# Nanobody substitutions against a bacterial ImmA/IrrE family metallo-endopeptidase

The starting design was a 121-residue nanobody (VHH) set against a largely helical patch of an ImmA/IrrE family metallo-endopeptidase. All structures and binding outcomes here were computed, and none was measured.

Target sequence: MRVRRWRSSMTGVAWEVRYETGEVSRLIEAPRPKGPMSAAIFLHEIGHHAIGFTRYKPRCLEEYHAWAWALDAMERYGVQVTDAVRRRMHASLHYAIAKAARRKLRELPPELVPFLSPPPRRPRRSRR

Starting design: QVQLQESGGGLVQAGGSLRLSCAASRSLSSMTAMNWYRQPPGMQRELVATISAGGYTYYADSVKGRFTISRDRARNTVYLQMNSLKPEDTGVYYCNARPRGDGYPGVDSYWGQGTQVTVSS

Predicted structure:
């Protein structure tokens, strides 16, 4: 697995490149792990490679397992799983579930049910 | 292969409490979510509570505020604390474990054998 590019934003992506020789390159783009949030996003992209891209259907279940892998890895490496990281995971999974619903998902895997609701709002700084 | 064994069920008066336990034969770190289901008499099995990654929980509306799911990783055990029990809570309660993707190919979940809870009025 290789880092193709370090990002300045708290976002990432993971993918595979299959060569004609049959070799597979496993790639990510992620922020450099400097604190809990950047570590979580970095490990989340690694998590996709660790669990595999075809193991889980639907896609939101893959996202759940990639996040679960990342949080477990953070604990093993002594990186604090902060409330901000938990909130980021929650928002990511909520979005993935909403995307699956637009694609006519029939059943929600039970491990995703806690994320049907959006993350609780932080104490507000403006009203809508 | 994971074995799940429930305990703690029984007969209790309405308003009473029970604590169900689900002991796992392998580390809970090999599971990404643990669930409690119940099957009321003559009805289909229904999801009661979930504990997922990051400690996130879900409760069915019928049990919110009365039931609490928790886990003890050191004891490989998941609990369901059931307070303010009602006759409607009567049923067989099942523990269900959702494994990590990197350890259990082809397995969606593991089920316990169930424990009976009977709430009398």
């Amino acid at each position: 697995m290789r880092v193709r590019r370090w990002r300045s934003s708290m976002t990432g992506v993971a993918w595979e490149v299959r060569y004609e020789t049959g070799e597979v390159s496993r790639l990510i783009e992620a922020p450099r792990p400097k604190g809990p949030m950047s570590a979580a996003i970095f490990l989340h992209e690694i998590g996709h490679h660790a669990i595999g891209f075809t193991r889980y259907k639907p896609r939101c279940l893959e996202e759940y397992h990639a996040w679960a892998w990342a949080l477990d890895a953070m604990e093993r490496y002594g990186v604090q799983v902060t409330d901000a990281v938990r909130r980021r995971m929650h928002a990511s999974l909520h979005y993935a579930i909403a995307k699956a619903a637009r694609r006519k998902l029939r059943e929600l895997p039970p491990e995703l049910v806690p994320f049907l609701s959006p993350p609780p709002r932080r104490p507000r700084r403006s009203r809508r | 292969q994971v074995q799940l064994q429930e305990s703690g069920g029984g007969l209790v008066q309405a308003g009473g409490s029970l604590r169900l336990s689900c002991a796992a034969s392998r580390s809970l770190s090999s599971m990404t979510a643990m669930n409690w289901y119940r099957q009321p008499p003559g009805m289909q099995r229904e999801l009661v509570a979930t504990i997922s990654a990051g400690g996130y929980t879900y409760y069915a509306d019928s049990v919110k505020g009365r039931f609490t799911i928790s886990r003890d990783r050191a004891r490989n055990t998941v609990y369901l604390q059931m307070n303010s029990l009602k006759p409607e809570d009567t049923g067989v309660y099942y523990c269900n474990a959702r494994p990590r993707g990197d350890g259990y190919p082809g397995v969606d979940s593991y089920w316990g054998q169930g424990t009976q809870v009977t709430v009398s009025s």

Numbering is sequential along each chain rather than following an antibody scheme. CDR1 rested on target Y64, H65, A68 and E111. CDR2 reached from target Y64 across R86, M89 and H90 to F115, while CDR3 supplied salt bridges and met the target's R55–Y56 loop. Each round modified the best design so far, called the parent sequence.

## Round 1: A to S at position 53

Binder A53, in CDR2, packed against target Y64 and A68 and hydrogen-bonded to Y64 through its backbone. Serine was likely a large setback. No reliable pose emerged, and the contacts did not explain why one hydroxyl cost so much.

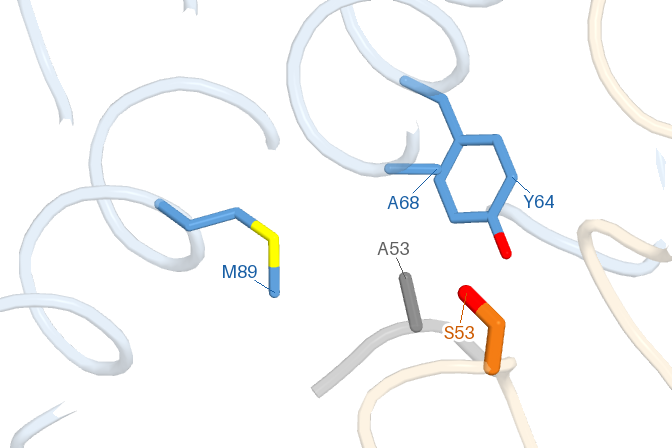
A to S at position 53 near target Y64, A68 and M89, with the old side chain gray, the new one orange and target residues blue. Throughout, dashed lines are the polar contacts of just the one model drawn; some don't hold up in repeat predictions, and the text doesn't count them.

## Round 2: S to Q at position 52

Binder S52, in CDR2, lay against target Y64 and hydrogen-bonded to the E111 backbone. Compared with the parent sequence, glutamine was predicted to reduce affinity sharply. The binder could not be placed confidently, perhaps because the longer side chain lacked room.

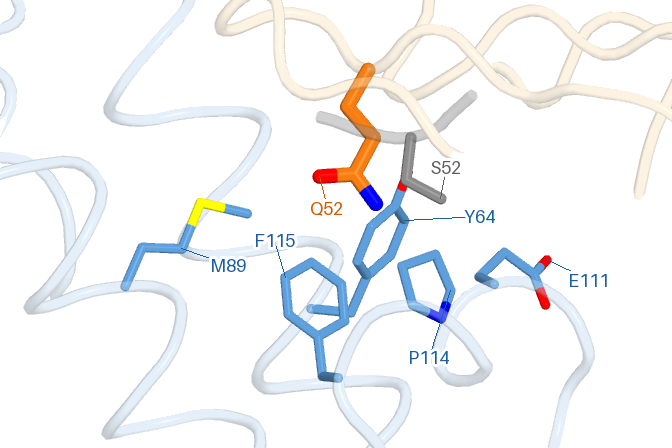
S to Q at position 52, with target Y64, M89 and E111.

## Round 3: P to T at position 99, R to S at 100, G to V at 101, G to E at 106

In CDR3, R100 formed a salt bridge with target D72, and the G101 backbone bonded to target R55 and Y56. P99 grazed target Y56 and H65, and G106 grazed R55. Under these substitutions, predicted affinity fell steeply. The pose was uncertain; losing the bridge or two flexible glycines may have contributed.

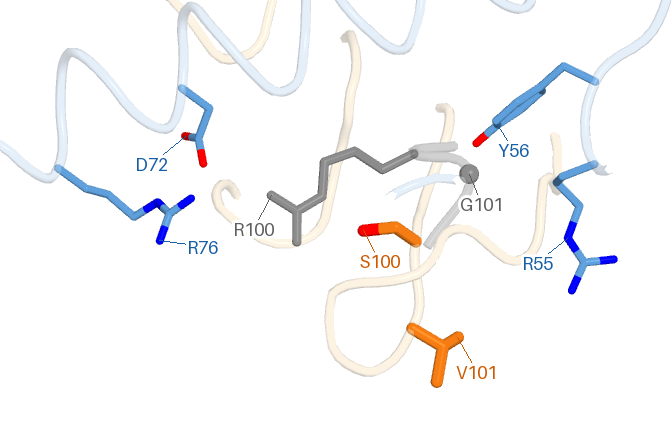
R to S at position 100 and G to V at 101, with target R55, Y56 and D72.

## Round 4: A to L at position 33, G to R at 54, Y to H at 56, Y to F at 104

Binder A33 touched target E111, while the G54 and Y104 backbones bonded to target R86 and R55, respectively. Binder Y56 packed against target R86, M89, H90 and F115 and bonded to the R86 backbone. Our model estimated that the set greatly diminished binding. No dependable pose remained, and no single substitution could be blamed.

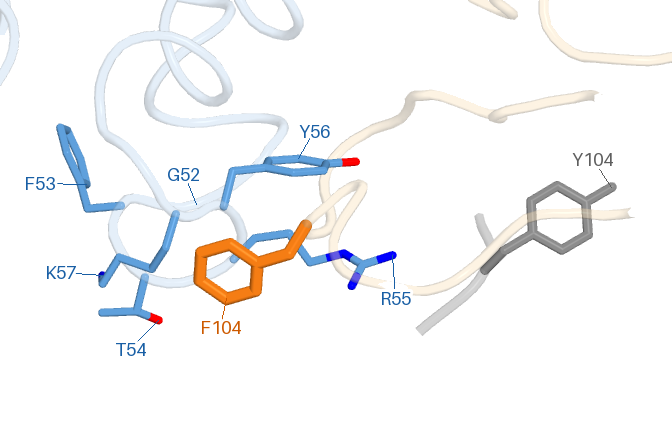
Y to F at position 104, with target R55, Y56 and K57.

## Round 5: G to L at position 54, T to S at 57, P to L at 99, Y to P at 104

Binder G54 and Y104 made backbone bonds to the target, whereas T57 only brushed target P114 and P99 brushed Y56 and H65. Predicted binding suffered badly. The placement was unreliable, possibly because leucine crowded position 54 or moving a proline reshaped CDR3.

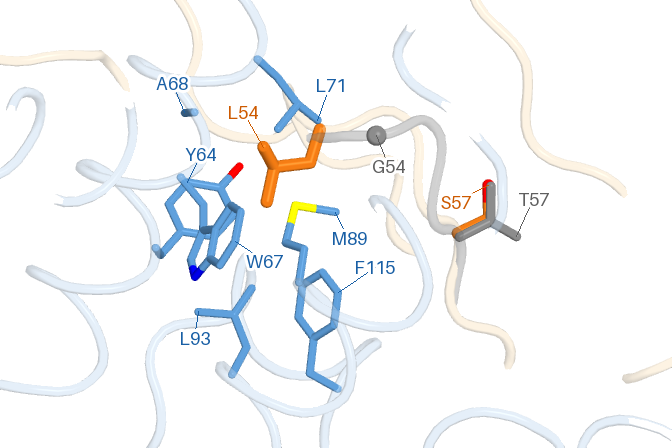
G to L at position 54 and T to S at 57, with target Y64, M89 and F115.

## Round 6: S to F at position 52, Y to I at 56, P to A at 99, P to R at 105

Binder S52 met target Y64 and E111, and binder Y56 filled the patch around target M89. The two prolines made only glancing contact. This combination was likely a major setback. It gave no trustworthy pose; bulk at 52 and the lost ring at 56 were plausible causes.

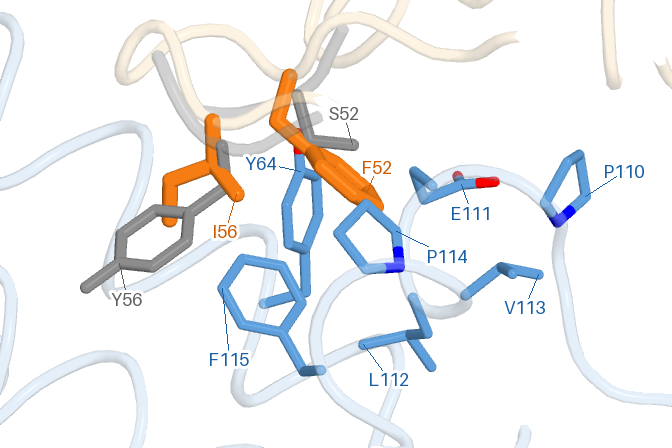
Y to I at position 56 and S to F at 52, with target Y64, E111 and F115.

## Round 7: P to E at position 105

Binder P105, in CDR3, skimmed target R55. Glutamate was predicted to reduce affinity substantially. Despite the nearby positive charge, no convincing pose formed, and so slight an original contact did not explain the loss.

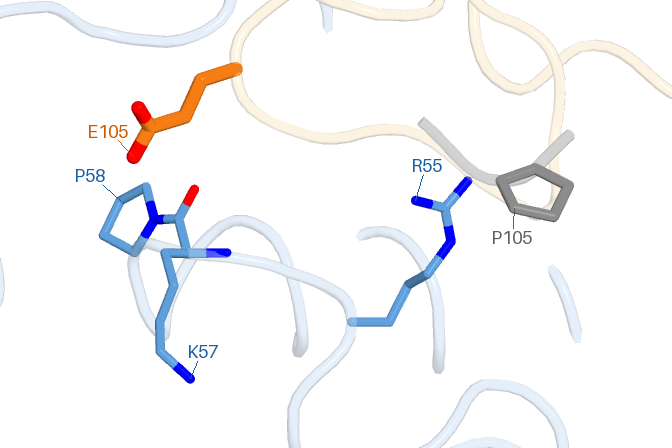
P to E at position 105, with target R55, K57 and P58.

## Round 8: R to A at position 98

Binder R98, in CDR3, packed along target P110 and E111 and formed a salt bridge with E111. With alanine, modelled affinity dropped steeply. The pose became uncertain, suggesting that the arginine's charge and reach anchored the loop.

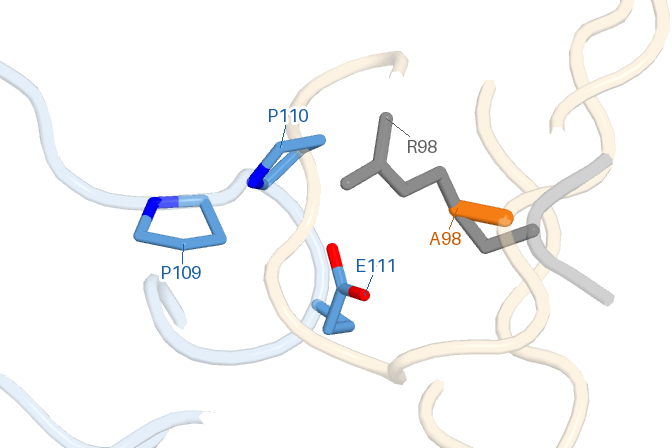
R to A at position 98, with target P109, P110 and E111.

## Round 9: Y to F at position 104

Binder Y104 made a backbone hydrogen bond to target R55. Our model estimated that phenylalanine diminished binding. F104 kept no steady target contact. Since only a side-chain hydroxyl was removed, the effect may have come through loop conformation.

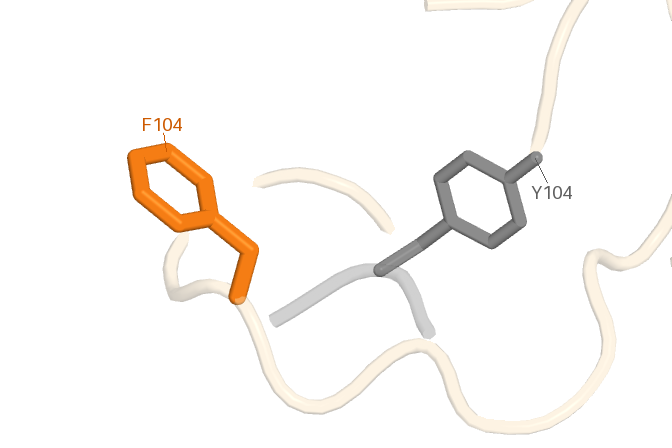
Y to F at position 104, with no target residue close enough to draw.

## Round 10: R to A at position 100

Binder R100 paired with target D72, though it also sat near the positive R76. Predicted binding suffered heavily with alanine. A100 only grazed target Y56 and H65, the pose shifted, and binder T32 lost its contacts with target Y64 and H65. The salt bridge apparently helped position the whole binder.

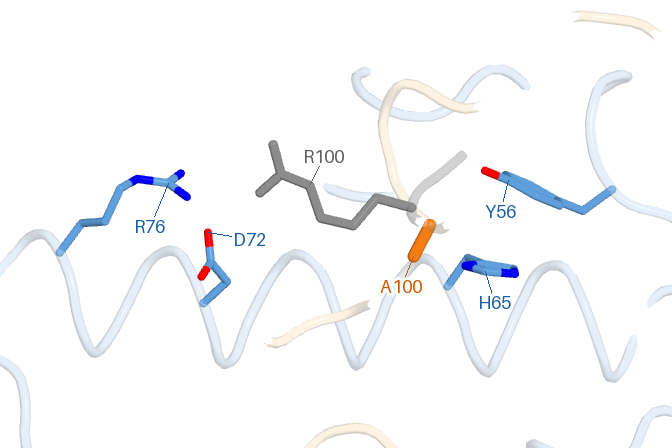
R to A at position 100, with target Y56, H65, D72 and R76.

## Round 11: Y to F at position 56

Binder Y56, in CDR2, packed against target R86, M89, H90 and F115 and hydrogen-bonded to the R86 backbone. Phenylalanine was likely an improvement, and this variant became the parent sequence. F56 retained the packing without the bond. A partly buried hydroxyl may have cost more in lost hydration than its bond repaid.

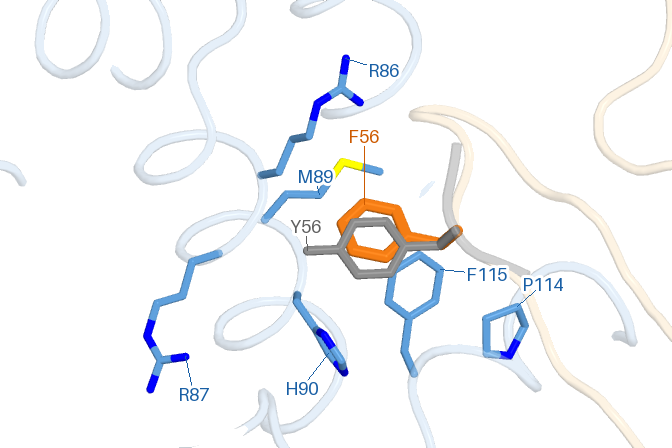
Y to F at position 56, with target R86, M89, H90 and F115.

## Round 12: N to R at position 35, T to S at 50, Y to R at 58, R to Q at 98

Binder N35 brushed target P110, T50 packed against P114, Y58 covered V113 and P114, and R98 paired with E111. Together, the substitutions were predicted to reduce affinity severely. No credible pose was found, perhaps because the bridge was gone and new charges faced nonpolar residues.

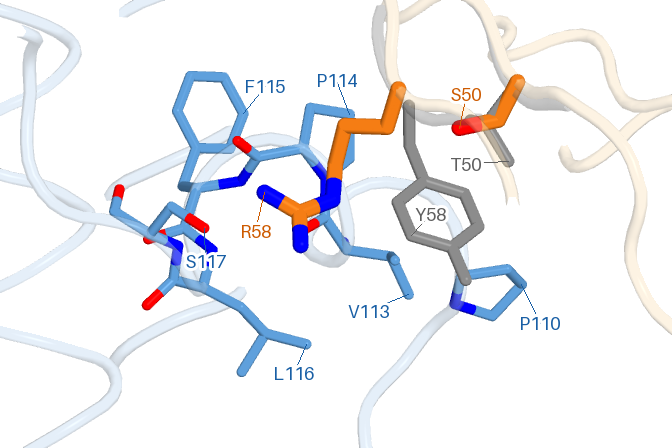
Y to R at position 58 and T to S at 50, with target P110, V113 and P114.

## Round 13: A to S at position 53

In the parent sequence, now carrying F56, binder A53 still met target Y64 and A68. Under serine, computed affinity moved downward. S53 kept those contacts and added a hydrogen bond to Y64, while binder F56 gained packing against target P114. These gains left the decline unexplained.

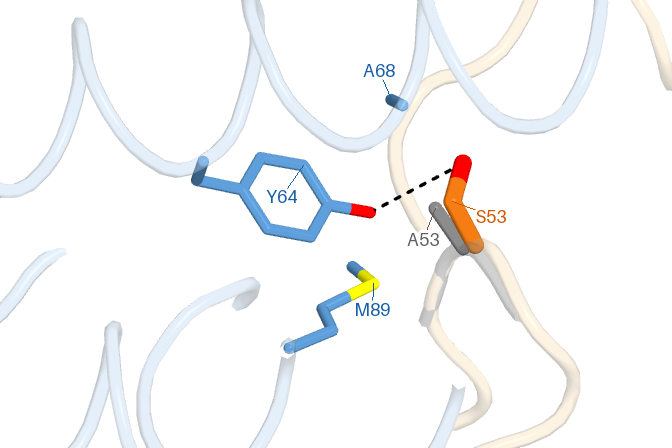
A to S at position 53, with target Y64, A68 and M89.

## Round 14: S to A at position 52, A to S at 53, P to G at 99, P to R at 105

Binder S52 and A53 both touched target Y64, with S52 also bonding to the E111 backbone. Neither proline had steady target contact in this parent sequence. Our model estimated that the combination boosted binding, and all four substitutions were carried forward.

A52 kept its packing but lost the E111 bond, and S53 added a bond to target Y64. G99 and R105 made no steady contact, yet binder R100 and V107 now packed against target Y56, and the G106 backbone bonded to it. Replacing the prolines may have let CDR3 settle there. No substitution could be credited individually, and S53 alone had been unfavorable.

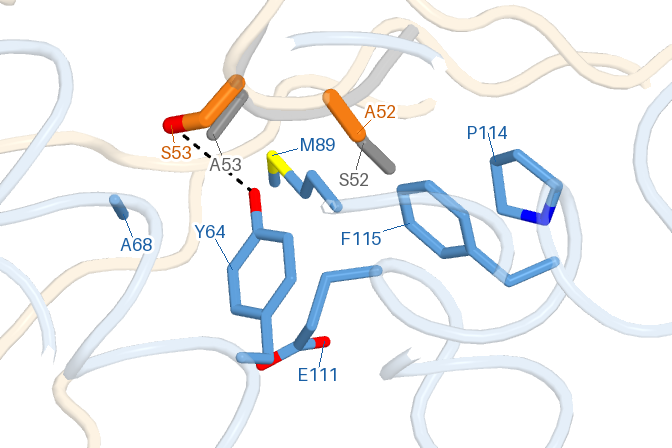
A to S at position 53 and S to A at 52, with target Y64, A68 and E111.

## Round 15: S to M at position 53, R to Y at 98, G to P at 99, G to D at 103

Binder S53 bonded to target Y64, R98 paired with E111, G103 grazed R55, and G99 had no steady contact. Predicted binding suffered greatly. The pose was unreliable, with crowding at 53 and the missing salt bridge among the possible causes.

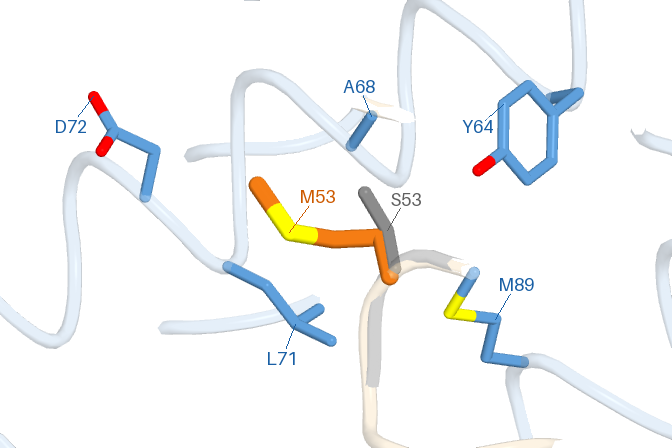
S to M at position 53, with target Y64, A68 and L71.

## Round 16: R to Y at position 98

Binder R98 still lay along target P110 and paired with E111. Tyrosine was likely a severe setback. As with alanine, no confident placement emerged, suggesting that bulk could not replace the positive charge.

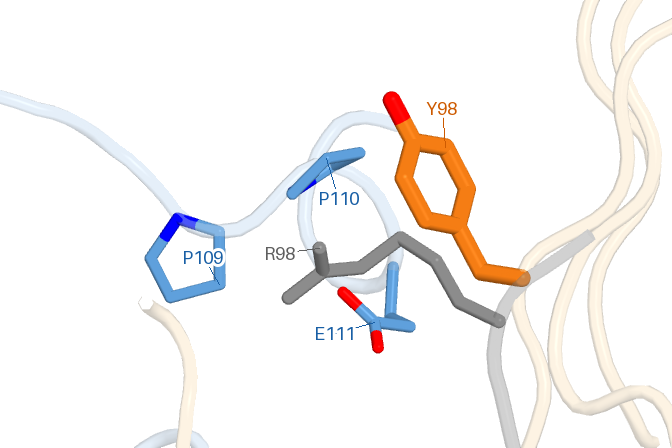
R to Y at position 98, with target P109, P110 and E111.

## Round 17: G to E at position 54, F to L at 56, G to K at 103, G to D at 106

The binder's G54 and G106 backbones bonded to target R86 and Y56, respectively. F56 occupied the patch around target M89, and G103 skimmed R55. The set was predicted to reduce affinity markedly. No dependable pose resulted, possibly because three glycines gained side chains while the aromatic ring was lost.

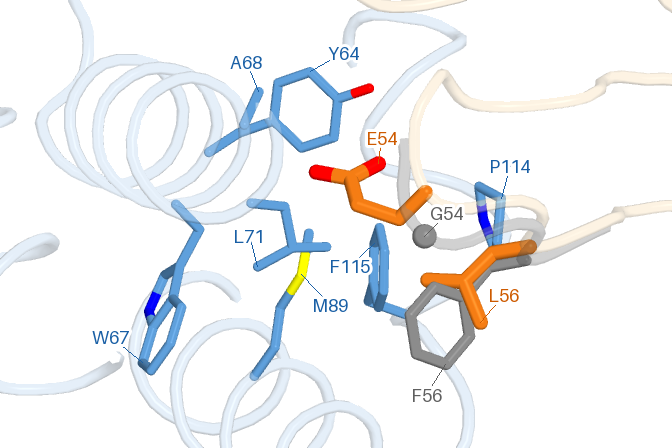
F to L at position 56 and G to E at 54, with target Y64, M89 and F115.

## What the predictions favored

The best design came from round 14 and carried A52, S53, F56, G99 and R105. Its modelled interface was confident, and it was predicted to bind far better than the start.

Final design: QVQLQESGGGLVQAGGSLRLSCAASRSLSSMTAMNWYRQPPGMQRELVATIASGGFTYYADSVKGRFTISRDRARNTVYLQMNSLKPEDTGVYYCNARGRGDGYRGVDSYWGQGTQVTVSS

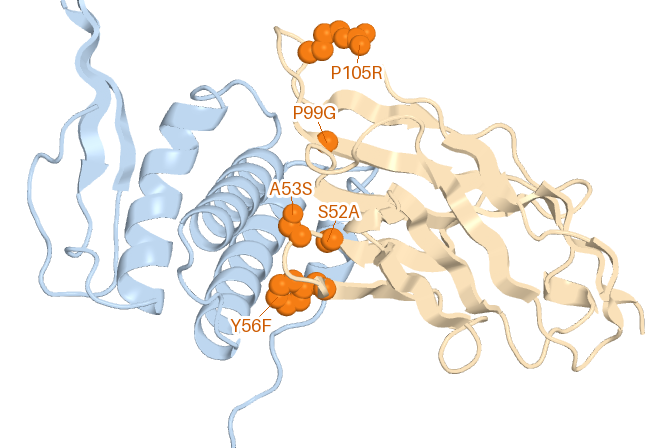
The final complex, with the target pale blue, the binder pale orange and side chains differing from the start as orange spheres.

The predictions favored arginines at binder positions 98 and 100, paired with target E111 and D72. They also favored phenylalanine at 56, against target R86, M89, H90 and F115. Small residues at 52 and 53, together with binder T32, suited the surface around target Y64, although serine at 53 appeared only as part of a favorable combination. Binder T50 and Y58 covered target P114, and CDR3 gathered around target Y56.

Changes to avoid were replacing either arginine, or introducing glutamine at 52, phenylalanine at 104 or glutamate at 105. Large side chains at 53 or 54 and replacements for F56 or its tyrosine predecessor with histidine, isoleucine or leucine also fared poorly in the predictions, but were tested only alongside other substitutions.